A tyrosine on a loop stands out among the helices that form this site on the redox-sensing transcriptional repressor Rex of Lactobacillus gasseri. The binder is a 63-residue miniprotein with three helices. Structures and outcomes alike are computer predictions, with nothing measured in a lab.

Target sequence: MDEIKIPKATARRLPLYYRYLIFLNDEGKEKVSSTELAEAVQVDSASIRRDFSYFGALGKRGYGYDVKNLLNFFKKILNQDTLTNVALVGVGNMGHALLNYNFKRTNNIRISAAFDINPEITGTIMSGVPVYDMSEMKKQLREQQITIAILCVPQTAAQKTANEMFDAGIKGIMNFTPLRLSAPSSVRVQNVDLATELQTLIYFLDSDKDKNKK

Starting binder: SRFSYFFFKIREAYNSGNYDEFLFLLFEFIQFVKDFIPFFTKKDKEEIREFLKEMLDYLEKYF

Predicted starting complex, target first:
């Protein structure tokens, strides 16, 4: 094993650096100084240089760091170097938006197959992803060795569709429906309700709650 | 506001009917907020909170 062991404090800061660099890249910023990084993650700039020294030369002192180079480097070390193919089940407004999302930029996930009941879109390719009829799900998931799926069907179809996914060998579901699924203990369900996510963040960002805690 | 660029981009995507881009940018912003919540100032939190209330209305209107 050629990897260098790094301090726990350094390891804990890596995801923060990565997420901030994604933010900067999306803003179109080409370079970032150690001072700017330090302010963003609340460490001194010497700690930035020390953290990065464990990974070799990533930039020049006084000229900052190339944002895209840092992103590519941290993507690799945060175990983002292998793509996992996932299925999308339900191509409505949310499903179509997720097809364009491109999980590759922030995760090691790629949607490689989609499923829907609408004959107007089955048999087509949307955003580079084949859309299959629901009747093909068991066959396609097996052939493509897909065990993780995103569920975006209407609530009234959610449990029935999930049961078909269990029968097809799905072991993980990202559930975008408002229905809490009944699932076998061998299957992990992650509930991802965007409205609930926003409501939760709004709650935790309430400055009046900070006063009440004290 | 140090977030004004992202607020603008997300609003622009929604208002122009680019709902795919809207959802993508909103996902990215939500994750950024989650990761950096301990480091936000009181002013940051107030600005982000008001923006997220607006985004909740956008979601309910279209999705």
């Amino acid at each position: 094993m050629d990897e260098i062991k790094i301090p726990k404090a350094t390891a804990r800061r890596l995801p923060l650096y990565y997420r901030y660099l994604i933010f900067l890249n999306d803003e179109g910023k080409e370079k970032v100084s150690s001072t700017e990084l330090a302010e963003a993650v609340q460490v001194d700039s010497a700690s930035i240089r020390r953290d990065f020294s464990y990974f070799g030369a990533l930039g020049k002192r006084g000229y900052g760091y190339d944002v895209k180079n840092l992103l590519n480097f941290f993507k690799k070390i945060l175990n983002q170097d292998t793509l996992t193919n996932v299925a999308l089940v339900g191509v409505g407004n949310m499903g179509h938006a997720l097809l364009n999302y491109n999980f590759k930029r922030t995760n090691n996930i790629r949607i490689s197959a989609a499923f829907d009941i609408n004959p107007e879109i089955t048999g087509t390719i949307m955003s580079g992803v084949p859309v299959y009829d629901m009747s093909e799900m068991k066959k396609q998931l097996r052939e493509q060795q897909i065990t993780i799926a995103i569920l975006c069907v209407p609530q009234t179809a959610a449990q029935k569709t999930a049961n078909e996914m269990f029968d097809a060998g799905i072991k993980g579901i990202m559930n975008f429906t408002p229905l809490r699924l009944s699932a076998p203990s061998s299957v992990r369900v992650q509930n991802v309700d965007l409205a609930t996510e926003l409501q939760t963040l709004i709650y935790f960002l309430d400055s009046d709650k900070d006063k009440n805690k004290k | 506001s140090r977030f004004s660029y992202f607020f603008f981009k997300i609003r622009e995507a929604y208002n122009s009917g680019n709902y795919d881009e809207f959802l993508f940018l909103l996902f990215e912003f939500i994750q950024f907020v989650k990761d950096f919540i301990p480091f936000f100032t009181k002013k940051d939190k107030e600005e982000i909170r008001e923006f997220l209330k607006e985004m909740l209305d956008y979601l309910e209107k279209y999705f």

The binder's second and third helices cover a hydrophobic stripe of target residues L194, L198, L201, I202 and L205. The second also reaches the target segment from N93 to that tyrosine, Y101, and a patch around target R19, Y20 and F23. Each trial alters the baseline, the best binder so far, and is compared with it.

Trial 1 changes L to E at position 26, D to W at 35, R to M at 49 and Y to K at 62. Binder L26 grazes target L194 and L198, D35 pairs with target R19, R49 lies against target I202, L205 and D206, and Y62 meets target N93. The variant scores far below the baseline. It has no reliable pose, so its contacts are unknown, but a charge beside the hydrophobic stripe is one plausible cost.

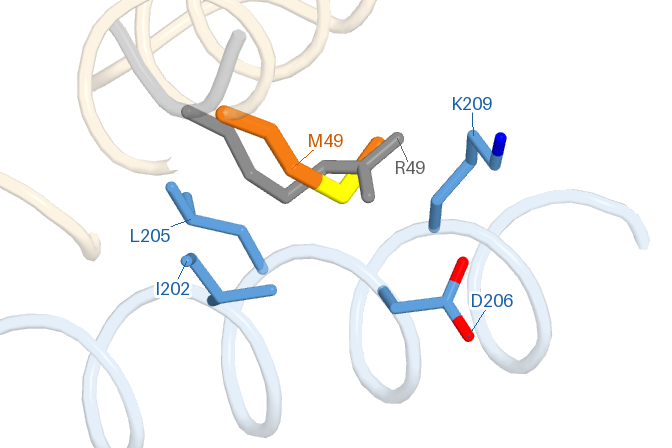
R to M at position 49 (old side chain gray, new orange), with target I202, L205, D206 and K209 in blue. Throughout, dashed lines are the polar contacts of just the one model drawn; the text follows the consensus of the predictions, so the two can differ.

Trial 2 changes D to P at position 20, F to Q at 24, F to L at 27 and E to R at 46. Binder D20 touches target A97 and N100, F24 meets target Y101 and R105, F27 contacts target F176, V192 and L194, and E46 grazes target S207. Predicted binding is about the same, and the baseline stays. Binder P20 meets target N93, H96 and A97, Q24 hydrogen-bonds to the target Y101 backbone, and L27 touches target Y101 and L194. Gains and losses may cancel.

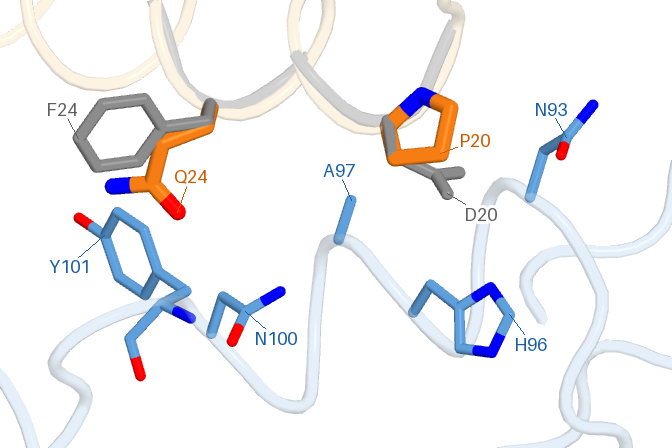
D to P at position 20 and F to Q at 24 near target N93, H96, A97, N100 and Y101, with the old binder overlaid on the new pose.

Trial 3 changes F to M at position 27, I to E at 37, L to F at 52 and E to R at 60. Binder F27 sits as before, I37 touches target F204 and L205, L52 meets target L201 and I202, and E60 has no stable partner. Predicted binding is stronger, and all four changes enter the baseline. Binder F52 spans target L198, L201, I202 and L205, while M27 meets target Y101 and L194. The larger ring may cover the stripe better, though its effect is not isolated.

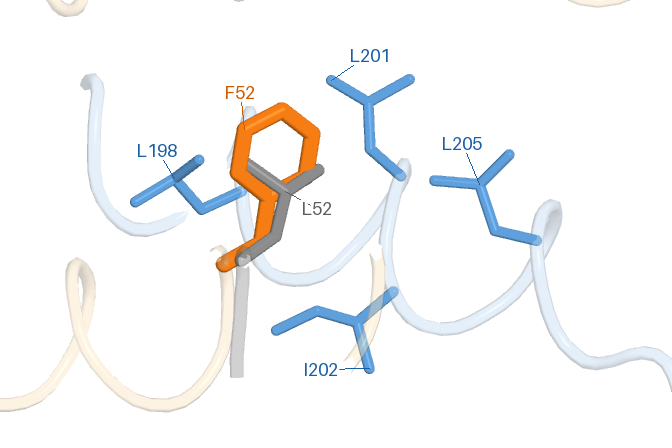
L to F at position 52, with target L198, L201, I202 and L205.

Trial 4 changes E to K at position 21, E to R at 46, D to N at 57 and Y to N at 62. Only two of these engage the target, with E46 hydrogen-bonding to its S207 and Y62 to its N93. This design scores below the baseline and is dropped. None of the new residues holds a contact, so the lost interactions may be responsible.

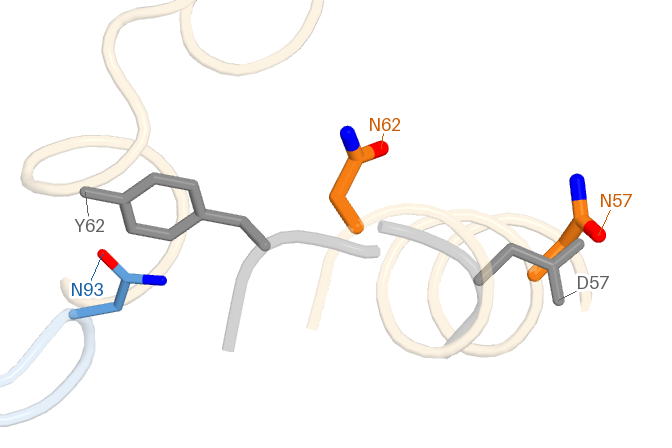
Y to N at position 62 and D to N at 57, with target N93.

Trial 5 changes Y to K at position 19, K to I at 53 and M to S at 55. Binder Y19 grazes target A97, K53 rests on target I202, and M55 brushes target L198. The result scores above the baseline and replaces it. The altered positions keep similar contacts, which leaves the gain largely unexplained, although binder M27 now reaches target L98 and D20 hydrogen-bonds to target H96.

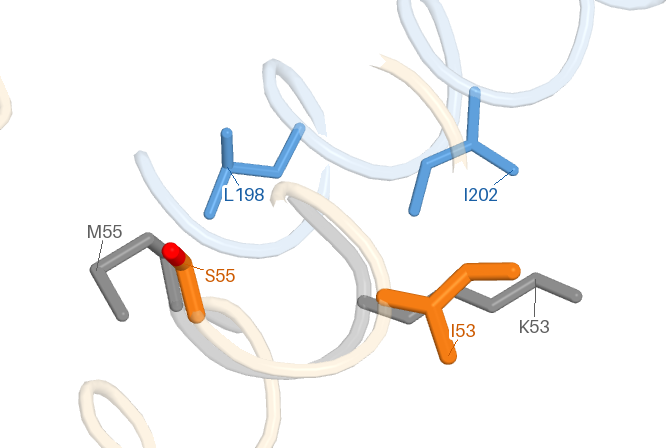
K to I at position 53 and M to S at 55, with target L198 and I202.

Trial 6 changes D to P at position 20, M to I at 27 and R to Q at 60. Binder D20 bonds to target H96, M27 touches target L98, Y101, F103 and L194, and R60 skims target A195 and Q199. Predicted binding is weaker, so the baseline holds. Proline loses the hydrogen bond, and I27 retains only target L194. Branched isoleucine may lack the reach of flexible methionine.

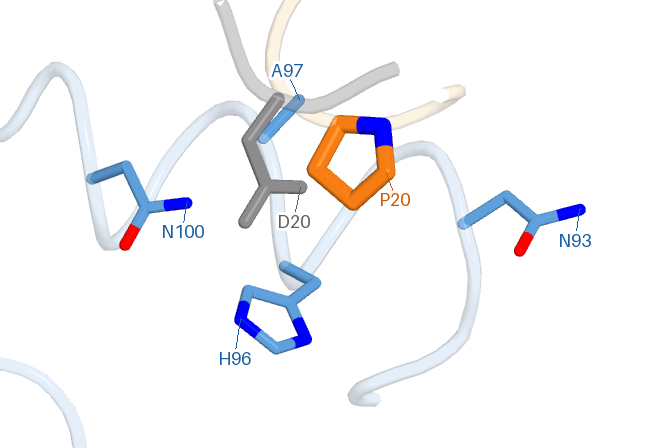
D to P at position 20, with target N93, H96, A97 and N100.

Trial 7 changes F to W at position 22, F to M at 36 and K to D at 42. Binder F22 has no lasting contact, F36 lies against target L16, R19, Y20 and V41, and K42 meets target S207. The variant scores below the baseline and is set aside. Binder M36 touches target R19, Y20 and F23, while D42 sits near target D210. Repulsion between these acids could contribute, as could the added bulk at position 22.

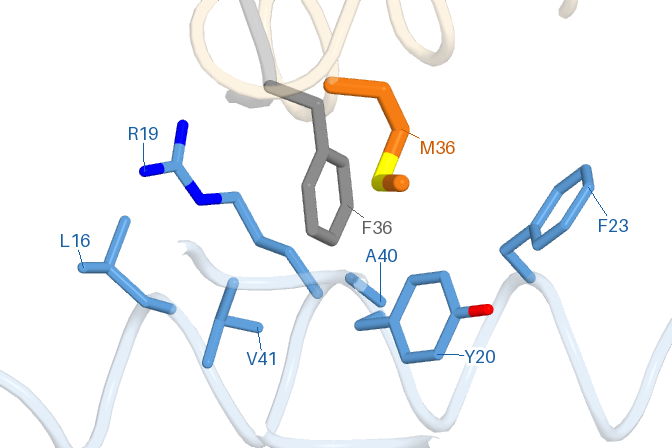
F to M at position 36, with target L16, R19, Y20, F23, A40 and V41.

Trial 8 changes Y to I at position 5, F to Q at 24, D to Q at 35 and F to E at 39. Binder Y5 touches target E27, F24 meets target Y101 and R105, D35 pairs with target R19, and F39 rests on target V41 and Q42. Predicted binding is probably weaker, and nothing is kept. The salt bridge disappears, I5 and Q24 make little or no contact, and binder E39 approaches target E27, which may repel it.

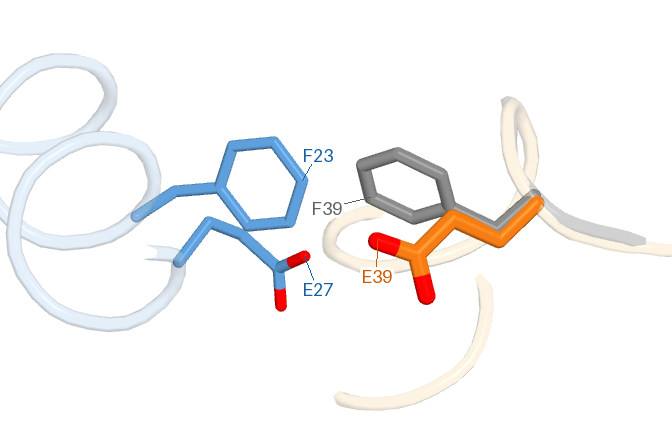
F to E at position 39 near target F23 and E27, with the old binder overlaid on the new pose.

Trial 9 changes D to P at position 20, F to Q at 24 and T to S at 41. Binder D20 contacts target H96, A97 and N100, F24 meets target Y101 and R105, and the loop residue T41 has no stable partner. The design scores far above the baseline and takes its place. Binder P20 rests on target N93 and H96, Q24 touches target A97 and hydrogen-bonds to the target N100 backbone, and S41 remains free. A compact ring and an amide may fit this partly polar segment well. The same pair brings no gain in trial 2, so any benefit seems to depend on the surrounding sequence.

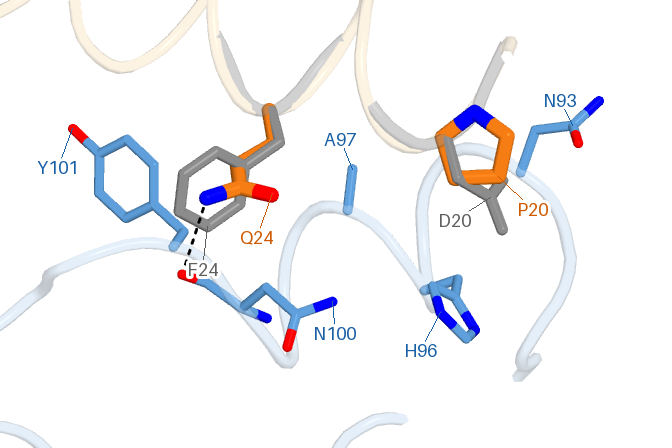
D to P at position 20 and F to Q at 24 near target N93, H96, A97, N100 and Y101, with the old binder overlaid on the new pose.

Trial 10 changes M to H at position 27, K to L at 45, F to V at 52 and L to W at 56. Binder M27 nestles among target M94, A97, L98, Y101 and L194, K45 touches target L205, F52 spans the stripe, and L56 meets target A195, L198 and Q199. Predicted binding is far weaker, and the baseline stands. No dependable pose emerges, but a polar ring at 27, less bulk at 52 and more at 56 could each disrupt the hydrophobic fit.

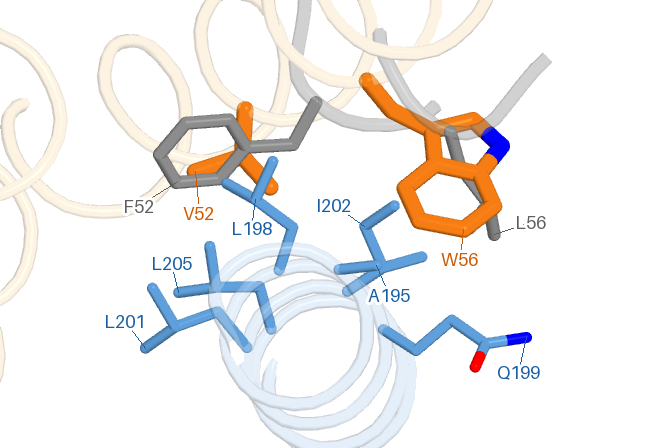
F to V at position 52 and L to W at 56, with target A195, L198, Q199, L201, I202 and L205.

Trial 11 changes R to M at position 2, F to Y at 32, E to K at 46 and D to T at 57. Binder R2 pairs with target E27, F32 meets target F23, E46 grazes target S207, and D57 is free. The variant scores about level with the baseline and is not adopted. Binder Y32 keeps the aromatic contact, while M2 touches target D26 and makes a backbone hydrogen bond with target E27, perhaps offsetting the lost salt bridge.

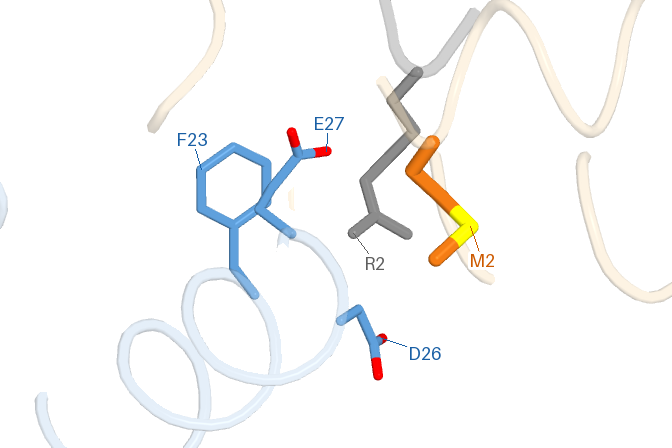
R to M at position 2, with target F23, D26 and E27.

Trial 12 changes R to Y at position 11, K to E at 42, I to K at 53 and R to Q at 60. Binder R11 is free, K42 meets target S207, I53 touches target I202, and R60 brushes target Q199. Predicted binding hardly moves, and the baseline remains. The replacements keep the same partners, suggesting tolerant positions.

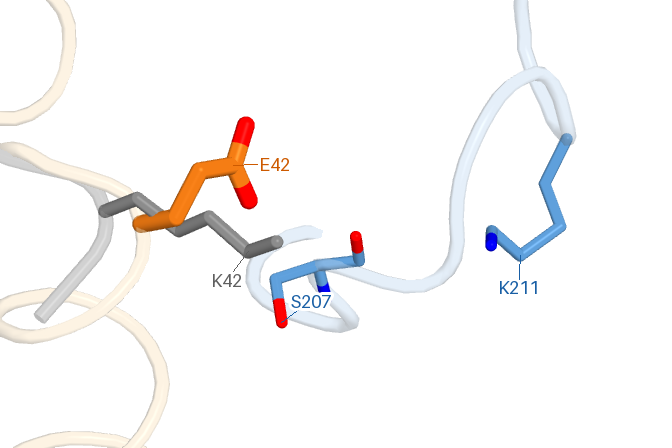
K to E at position 42, with target S207 and K211.

Trial 13 changes D to E at position 35, I to V at 53 and L to I at 59. Binder D35 touches target R19, I53 meets target I202, and L59 contacts target L194 and A195. The design roughly ties with the baseline, which stays. Binder E35 forms a salt bridge with target R19, while V53 and I59 keep target I202 and L194 respectively. These conservative changes presumably preserve the local chemistry.

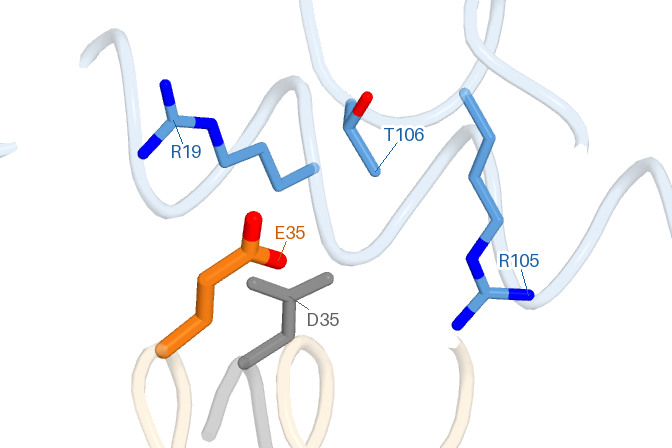
D to E at position 35, with target R19, R105 and T106.

Trial 14 changes F to M at position 36, K to D at 42 and R to Q at 60. Binder F36 covers target R19, Y20 and F23, K42 meets target S207, and R60 skims target Q199. Predicted binding is essentially unchanged, and the baseline is retained. Binder M36 and D42 keep those partners, while Q60 loses its light contact. The loss in trial 7 may therefore reflect tryptophan at 22 or the earlier binding geometry.

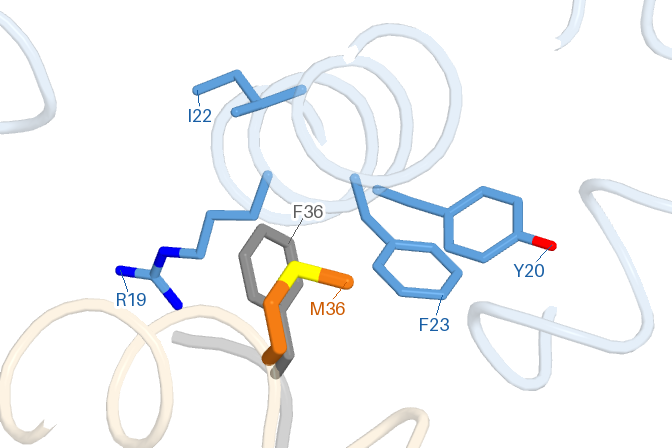
F to M at position 36, with target R19, Y20, I22 and F23.

The best design comes from trial 9 and also carries the changes of trials 3 and 5. It scores far above the start, with a confidently predicted interface.

Final binder: SRFSYFFFKIREAYNSGNKPEFLQLLMEFIQFVKDFEPFFSKKDKEEIREFFIESLDYLRKYF

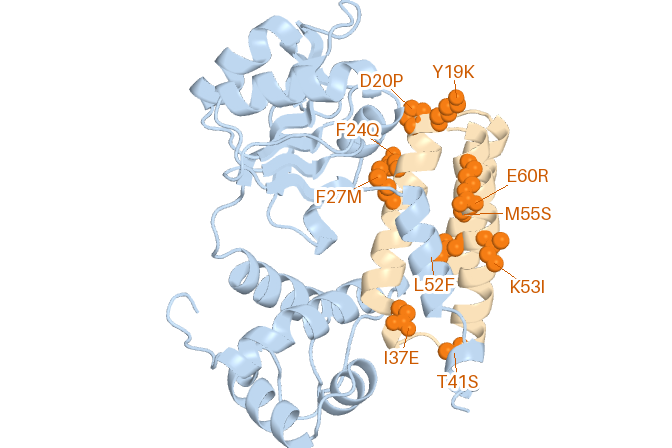
The final complex, with the target pale blue, the binder pale orange and side chains that differ from the start as orange spheres.

The predictions favor hydrophobic coverage of the target stripe from L194 to L205, supplied by binder F52 with L26, I30, I48, L56 and L59. Along the target segment from N93 to Y101, they favor a combination of flexible methionine at binder position 27, proline at 20 and a hydrogen-bonding glutamine at 24. An aromatic at binder position 32 and phenylalanine or methionine at 36 cover the patch around target F23, while binder K34 and R49 pair with target E197 and D206. Binder positions 42, 53 and 60 appear permissive. Because changes come in groups, the liabilities are inferred: polar or charged residues at 26 and 27, poorly matched sizes at 52 and 56, and acids placed close to target E27 or D210.